Student: The target is a helix-turn-helix transcriptional regulator from Vibrio: LLFREKLNERKMLSCVVFEKKVYDVVKNDITKKWSLEDVCKLTYTSESTLKRKLKDTGSSLSKIILNVRINHAANLLKKTRLSVEEVSSQSGFSSSSYFCKKFRERYGLSPMQFRRKFTR

The starting nanobody, numbered sequentially along its chain, is: QVQLVESGGGLVQAGGSLRLSCTASGYTGAFAMMAWYRQAPGKERELVAAIFIQGDRIYADSVKGRFTISRDNTKNTVSLQMDSLKPEDTAVYYCNALASRDDSDDDDDFWGQGTQVTVSS

Structure prediction before any mutation:
């Protein structure tokens, strides 16, 4: 029983480490239109293995890409004076309206409300 | 009517710890953001830490690694664990909650009365 608990912990840690590997891959080229094939090549995994490992931590490639992009957008809003359209584009979104919707889902604020709170 | 009630301030020696807590009443739902600000004498109020409805966190550079913000959306409570305190952290700390409504800029921006934190050397 204790052996199975330790084995399960090692399996979960492996999946968390893998998710971070995928996150870092995507972060190195945030605006790229990432495919499963692209990430599989860089992580040396099959599509089935990649999907399984991400699913085991409650994630997916699309979720990771969105998280990377939304985090990048938040940093741009804080650190620069780029317009919302420019922030959207430089964060890899093809539609400013989609960007604003996802940003609000994540932060509960529009991009402009977020900026106003953090830049004075 | 929304009210923010703060607790946990006080006097502490440098290197010590304090935990601030703040509970909002009179609001249905979860705030988009809950935060702690501080104001030292003669200085402008500054953001210390913020936590968003989905759990994202932002910290001032001066407190990163020493302070931890957390929230309980079901109780509308925000807490600030302050470790490795320095005399420079001495200030009045204010609880802040922001409800996301599009019609008003700061009308949905709620503030507590403030709690004094004093760090002695």
């Amino acid at each position: 029983l204790l052996f199975r608990e330790k084995l399960n912990e090692r399996k979960m840690l492996s999946c968390v480490v893998f998710e971070k590997k995928v996150y870092d891959v995507v972060k190195n080229d945030i605006t790229k239109k990432w495919s499963l094939e692209d990430v599989c090549k860089l992580t040396y995994t099959s599509e089935s293995t990649l999907k399984r490992k991400l699913k085991d931590t409650g994630s997916s490639l699309s979720k990771i890409i969105l998280n990377v992009r939304i985090n990048h957008a938040a940093n741009l809003l804080k650190k620069t004076r780029l317009s919302v359209e420019e922030v959207s584009s430089q964060s890899g979104f093809s539609s400013s309206s989609y960007f604003c919707k996802k940003f609000r889902e994540r932060y509960g604020l529009s991009p402009m409300q977020f900026r106003r709170k953090f830049t004075r | 009517q929304v009210q923010l009630v703060e607790s946990g301030g006080g006097l502490v020696q440098a290197g010590g710890s304090l935990r601030l807590s703040c509970t909002a009443s009179g609001y249905t739902g979860a705030f988009a953001m809950m935060a702690w600000y501080r104001q030292a004498p003669g200085k402008e109020r500054e953001l210390v830490a913020a936590i968003f409805i989905q759990g994202d966190r932002i910290y001032a550079d001066s407190v990163k690694g020493r302070f931890t913000i957390s929230r309980d959306n079901t109780k509308n409570t925000v807490s600030l664990q302050m470790d490795s305190l320095k005399p420079e952290d001495t200030a009045v700390y204010y609880c802040n909650a922001l409800a996301s409504r599009d019609d008003s800029d700061d009308d949905d921006d709620f503030w507590g009365q403030g709690t004094q934190v004093t760090v002695s050397s």

All structures and outcomes here come from computation, not from experimental measurement.

What does Asp56Tyr/Asn96Trp do to the binder?

Tutor: It is predicted to be very damaging. In the starting design, Asp56 in CDR2 forms a salt bridge with target Arg106 and rests against target Tyr107, while Asn96 in CDR3 hydrogen-bonds to target Lys117. Bulky aromatics may fit these polar sites poorly, but the variant has no reliable pose, and neither mutation can be blamed alone.

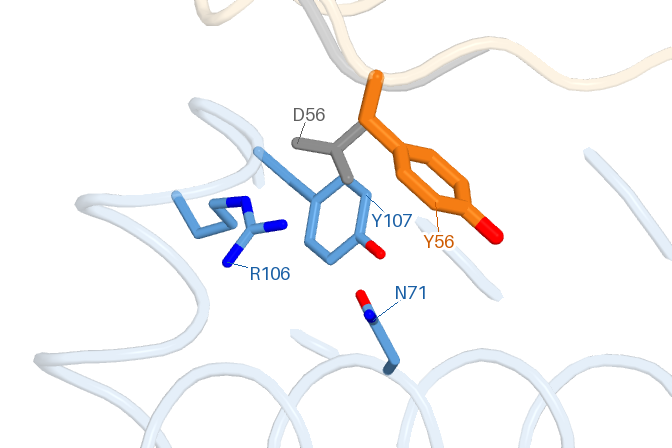
Asp56Tyr is overlaid on the starting pose near target Asn71, Arg106 and Tyr107, with the old side chain gray, the new one orange and target residues blue. Here and below, any dashes link polar atoms that lie close in one sampled model; the discussion ignores those that don't recur across predictions.

Student: How does Phe52Tyr fare?

Tutor: By the model, it is far less likely to bind. Phe52 in CDR2 sits among target Tyr107, Leu109, Phe114 and Phe118. Tyrosine adds only a hydroxyl, but burying one in a hydrophobic patch without a partner is costly. That explanation is an inference, since the variant cannot be placed with confidence.

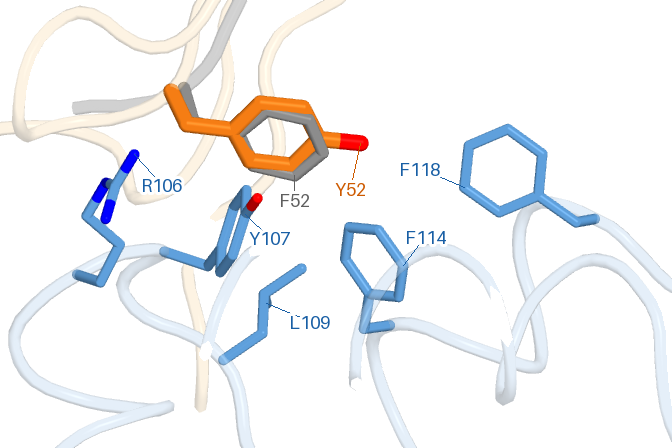
Phe52Tyr is shown with target Tyr107, Leu109, Phe114 and Phe118.

Student: And Phe52Trp/Asp102Asn?

Tutor: That pair underperforms in silico. Trp52 keeps the aromatic neighbors and hydrogen-bonds to the backbone of target Tyr107, but loses target Leu109. Binder Ala32 also leaves target Gly108 and Leu109, so the larger ring may shift the binder, at a cost that new hydrogen bonds elsewhere do not repay. Position 102 in CDR3 makes no lasting contact either way, though its effect is not isolated.

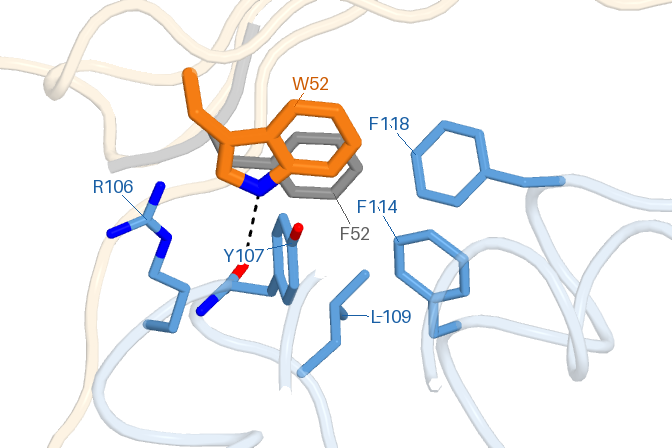
Phe52Trp appears beside target Tyr107, Leu109, Phe114 and Phe118.

Student: What happens with Ser100Ala?

Tutor: It is predicted to be tolerated, with no real gain, so it is not kept. Ser100 in CDR3 hydrogen-bonds to target Arg104, whereas alanine only grazes that area. Hydrogen bonds appear from binder Tyr37 to target Lys117 and from binder Asp105 to target Ser110, perhaps offsetting the loss.

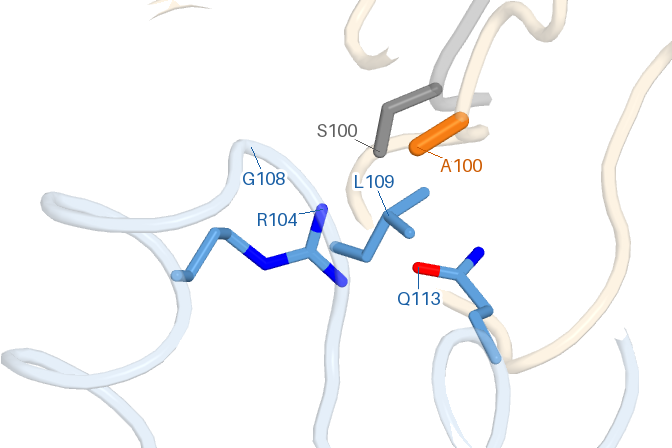
Ser100Ala is drawn with target Arg104, Gly108, Leu109 and Gln113.

Student: What about Gln54Trp?

Tutor: This mutation is predicted to weaken binding. Gln54 in CDR2 lies against target Arg106. A rigid indole may not fit where a flexible polar side chain does, but no dependable pose shows what the tryptophan touches.

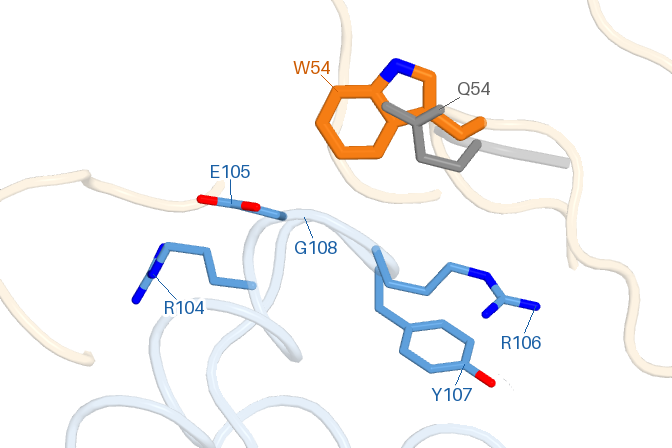
Gln54Trp is shown along the target stretch from Arg104 to Gly108.

Student: How does Asp109Glu compare?

Tutor: It outperforms the starting design in silico and becomes the current lead. This CDR3 position forms a salt bridge with target Lys117 both before and after. Glutamate is one methylene longer, which may let the charges meet more comfortably. Binder Tyr37, in the framework, also gains a hydrogen bond to that lysine, and binder Asp105 gains one to target Ser110. Both appear with Ser100Ala too, so they are unlikely to be the whole explanation.

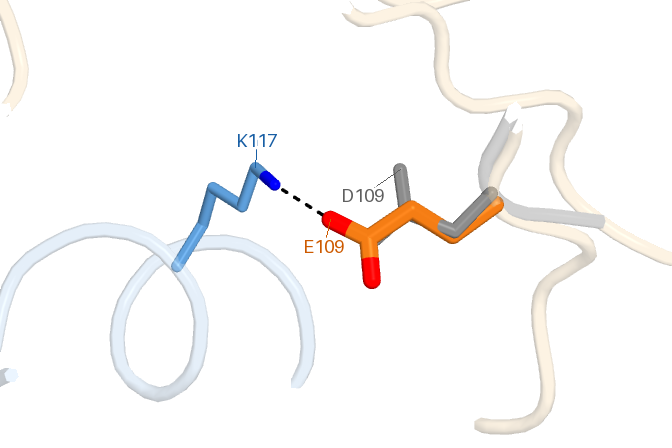
Asp109Glu appears with target Lys117.

Student: With Glu109 in place, what does Leu98Glu/Ser100Ala do?

Tutor: The model makes it less likely to bind than the current lead. Leu98 in CDR3 nestles against target Leu109 and Lys117. Glutamate keeps the leucine contact and forms a salt bridge with the lysine, but binder Tyr37 trades its contacts with that lysine for a bond to its backbone. Ala100 meanwhile gives up the serine's hydrogen bonds to target Arg104 and Gln113. Either mutation could contribute.

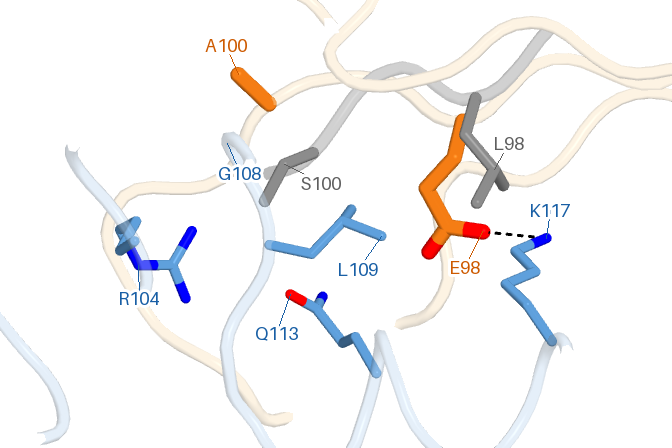
Leu98Glu/Ser100Ala is shown with target Arg104, Gly108, Leu109, Gln113 and Lys117.

Student: What is the outcome for Ile58Arg/Asp107Leu?

Tutor: It is predicted to be damaging. Ile58 in CDR2 leans on target Lys78, Phe114 and Phe118, and arginine exchanges that packing for a hydrogen bond to target Tyr107. In CDR3, Asp107 has a salt bridge with target Arg116, while leucine touches target Gln113 instead. Lost hydrophobic contact at position 58 is a plausible cause, but the two effects cannot be separated.

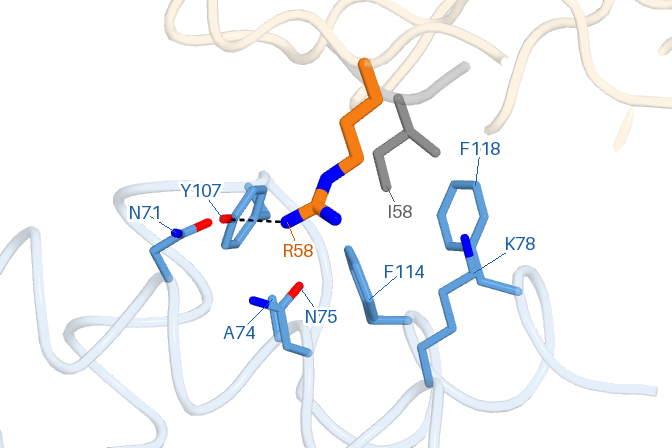
Ile58Arg is drawn among target residues including Lys78, Tyr107, Phe114 and Phe118.

Student: And Gln54Pro/Ile58Arg?

Tutor: This variant underperforms by a wide margin in silico. It replaces both the glutamine beside target Arg106 and the isoleucine beside the target's phenylalanines. No trustworthy pose emerges, so the contacts cannot say which change matters more.

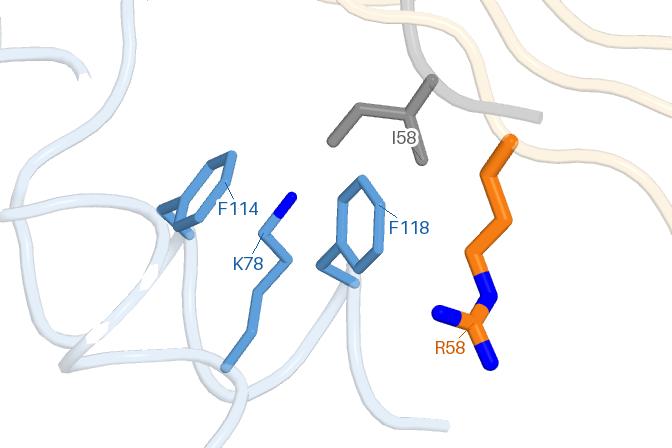
Ile58Arg appears near target Lys78, Phe114 and Phe118.

Student: What does Gln54Pro do alone?

Tutor: It is predicted to weaken binding sharply, so a large loss does not require Arg58. Proline removes the glutamine that meets target Arg106, and it also restricts the backbone and lacks an amide hydrogen. It may distort the CDR2 turn, although the pose is too uncertain to confirm that.

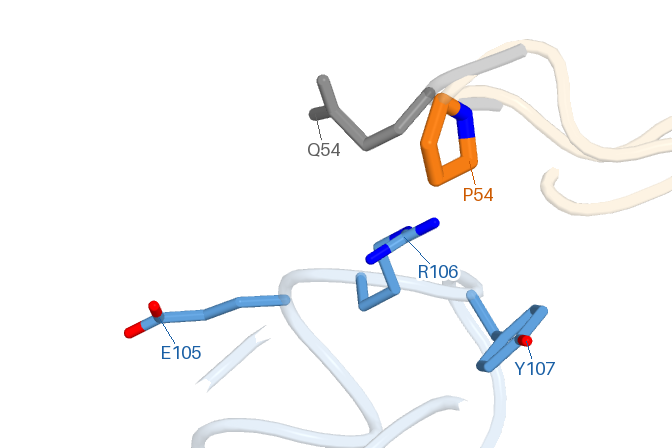
Gln54Pro is shown with target Glu105, Arg106 and Tyr107.

Student: How about Ser104Gly?

Tutor: Predicted binding is essentially unchanged, and the current lead stays. This CDR3 residue hydrogen-bonds to target Arg104 through its own backbone. Glycine makes the same bond, which suggests that the serine side chain adds little.

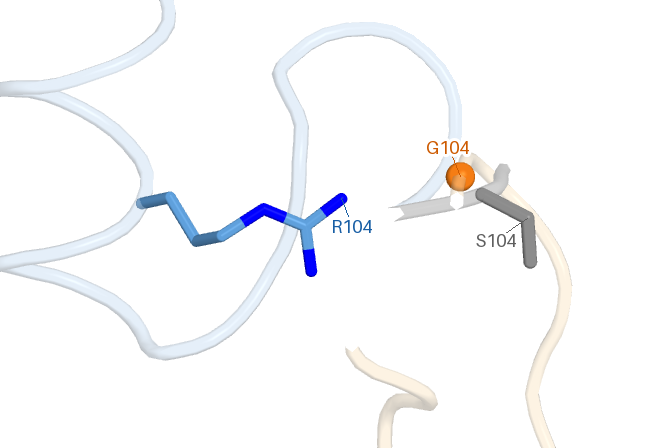
Ser104Gly is drawn beside target Arg104.

Student: What comes of Met33Val?

Tutor: It is predicted to be tolerated, but brings no advantage and is not carried forward. Met33 in CDR1 reaches target Lys117 and Phe118, which the shorter valine only brushes, and binder Phe52 loses touch with target Leu109. Those particular contacts seem to matter little here.

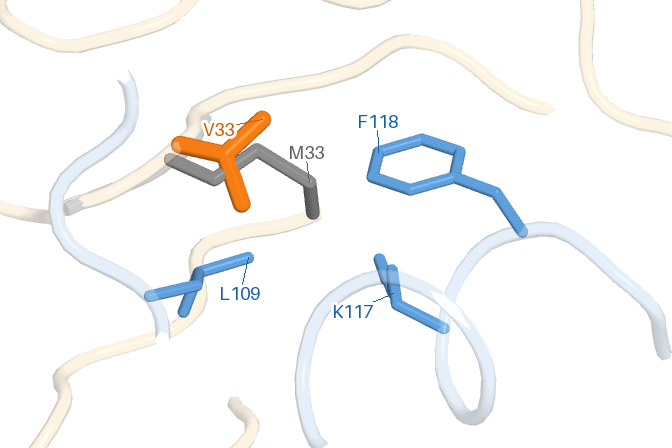
Met33Val appears with target Leu109, Lys117 and Phe118.

Student: What about Asp106Leu/Asp107Ser?

Tutor: The pair is predicted to be advantageous, and it joins Glu109 in the current lead. Position 106 in CDR3 keeps its backbone hydrogen bond to target Gln113, and the leucine now lies along target Arg116. Ser107 gives up the aspartate's salt bridge with that arginine and finds no stable partner. The backbones of binder Arg101 and Ser104 gain bonds to target Gln113, while binder Asp105 loses its bonds to target Ser110 and Gln113. Nonpolar contact with the arginine, or less repulsion within this very acidic loop, may help, but neither mutation can take sole credit.

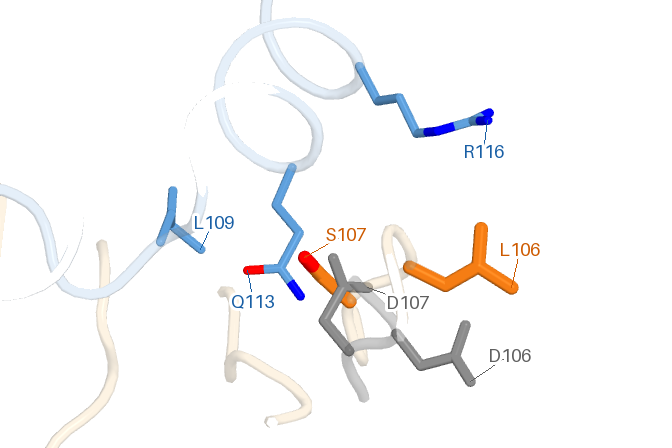
Asp106Leu/Asp107Ser is shown with target Leu109, Gln113 and Arg116.

Student: On that background, how does Leu98Glu do by itself?

Tutor: It underperforms the current lead in silico. Like leucine, Glu98 touches target Leu109 and Lys117, and it adds a salt bridge to the lysine. However, binder Tyr37 loses its hydrogen bond to that lysine, and binder Arg101 its backbone bond to target Gln113. Since binder Glu109 already pairs with the lysine, another acid may just disturb the arrangement, which would fit both Glu98 variants.

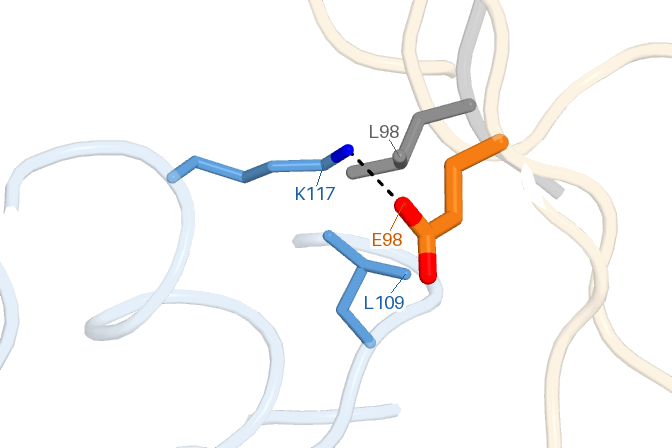
Leu98Glu is drawn with target Leu109 and Lys117.

Student: What does Ala32Arg/Ser104Tyr give?

Tutor: A design much less likely to bind, by the model. Ala32 in CDR1 sits close against target Gly108 and Leu109, and the backbone of binder Ser104 bonds to target Gln113. Both replacements are far larger, so crowding is a reasonable guess, but there is no credible pose to locate the problem.

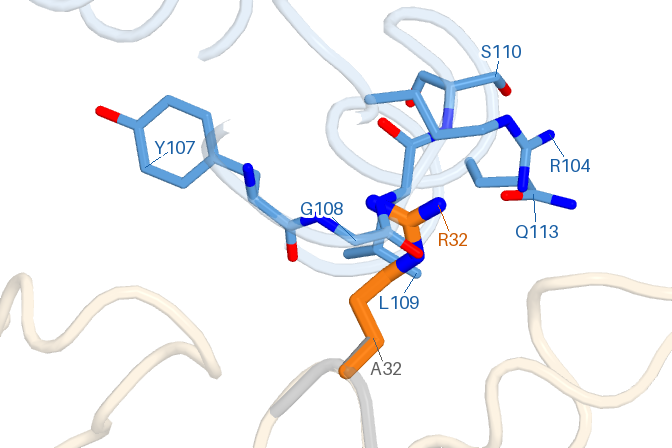
Ala32Arg is overlaid on the earlier design's pose near target residues including Gly108, Leu109 and Gln113.

Student: And Gln54Asn/Leu106Asp?

Tutor: This combination is predicted to weaken binding greatly. Asn54 still touches target Arg106 and adds a hydrogen bond to its backbone. Binder Asp106 keeps the backbone bond to target Gln113 and replaces the leucine's packing with a salt bridge to target Arg116. These contacts look reasonable and do not explain the drop, which could come from either mutation or both.

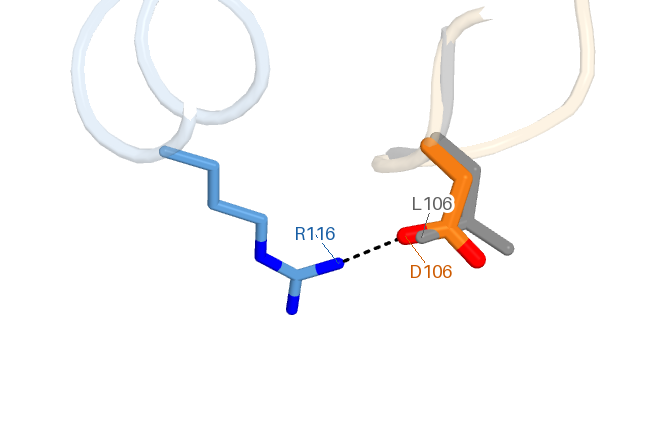
Leu106Asp appears beside target Arg116.

Student: Which design comes out best overall?

Tutor: The one carrying Asp106Leu/Asp107Ser/Asp109Glu. It far outperforms the starting design in silico, and its interface is predicted with moderate confidence. Its sequence is: QVQLVESGGGLVQAGGSLRLSCTASGYTGAFAMMAWYRQAPGKERELVAAIFIQGDRIYADSVKGRFTISRDNTKNTVSLQMDSLKPEDTAVYYCNALASRDDSDLSDEFWGQGTQVTVSS

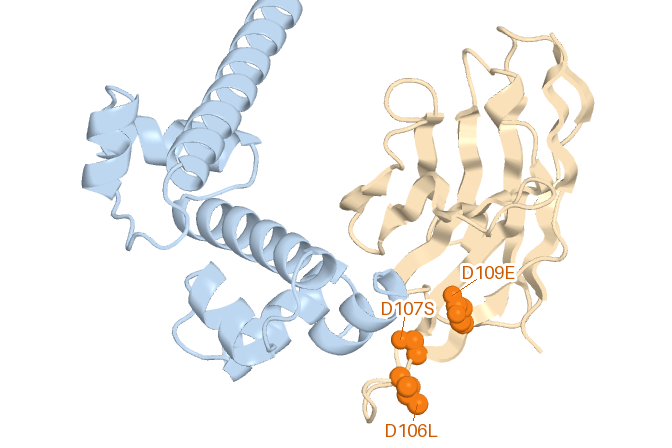
The whole final complex is shown with the target pale blue, the binder pale orange and the side chains that differ from the start as orange spheres.

Student: So what does this target want from a binder?

Tutor: The predictions favor a hydrophobic CDR2 surface against target Tyr107, Phe114 and Phe118, with phenylalanine at binder position 52 and probably isoleucine at 58. Beside target Arg106, they favor keeping binder Gln54 and, less certainly, Asp56. Target Lys117 is best served by a salt bridge from binder Glu109, hydrogen bonds from Tyr37 and Asn96, and nonpolar contact from Leu98. In CDR3, Leu106 with Ser107 is preferred to a pair of aspartates, with the leucine against target Arg116 and the loop backbone bonded to target Gln113. Binder positions 33, 100 and 104 each accept a smaller residue.

The predictions argue against tyrosine at binder position 52, proline or tryptophan at 54, and glutamate at 98. Larger residues at 32, 52, 56, 58, 96 and 104 are also suspect, though that evidence comes mostly from paired mutations. An added salt bridge or hydrogen bond is not enough to improve predicted binding, so judge each one by what it displaces.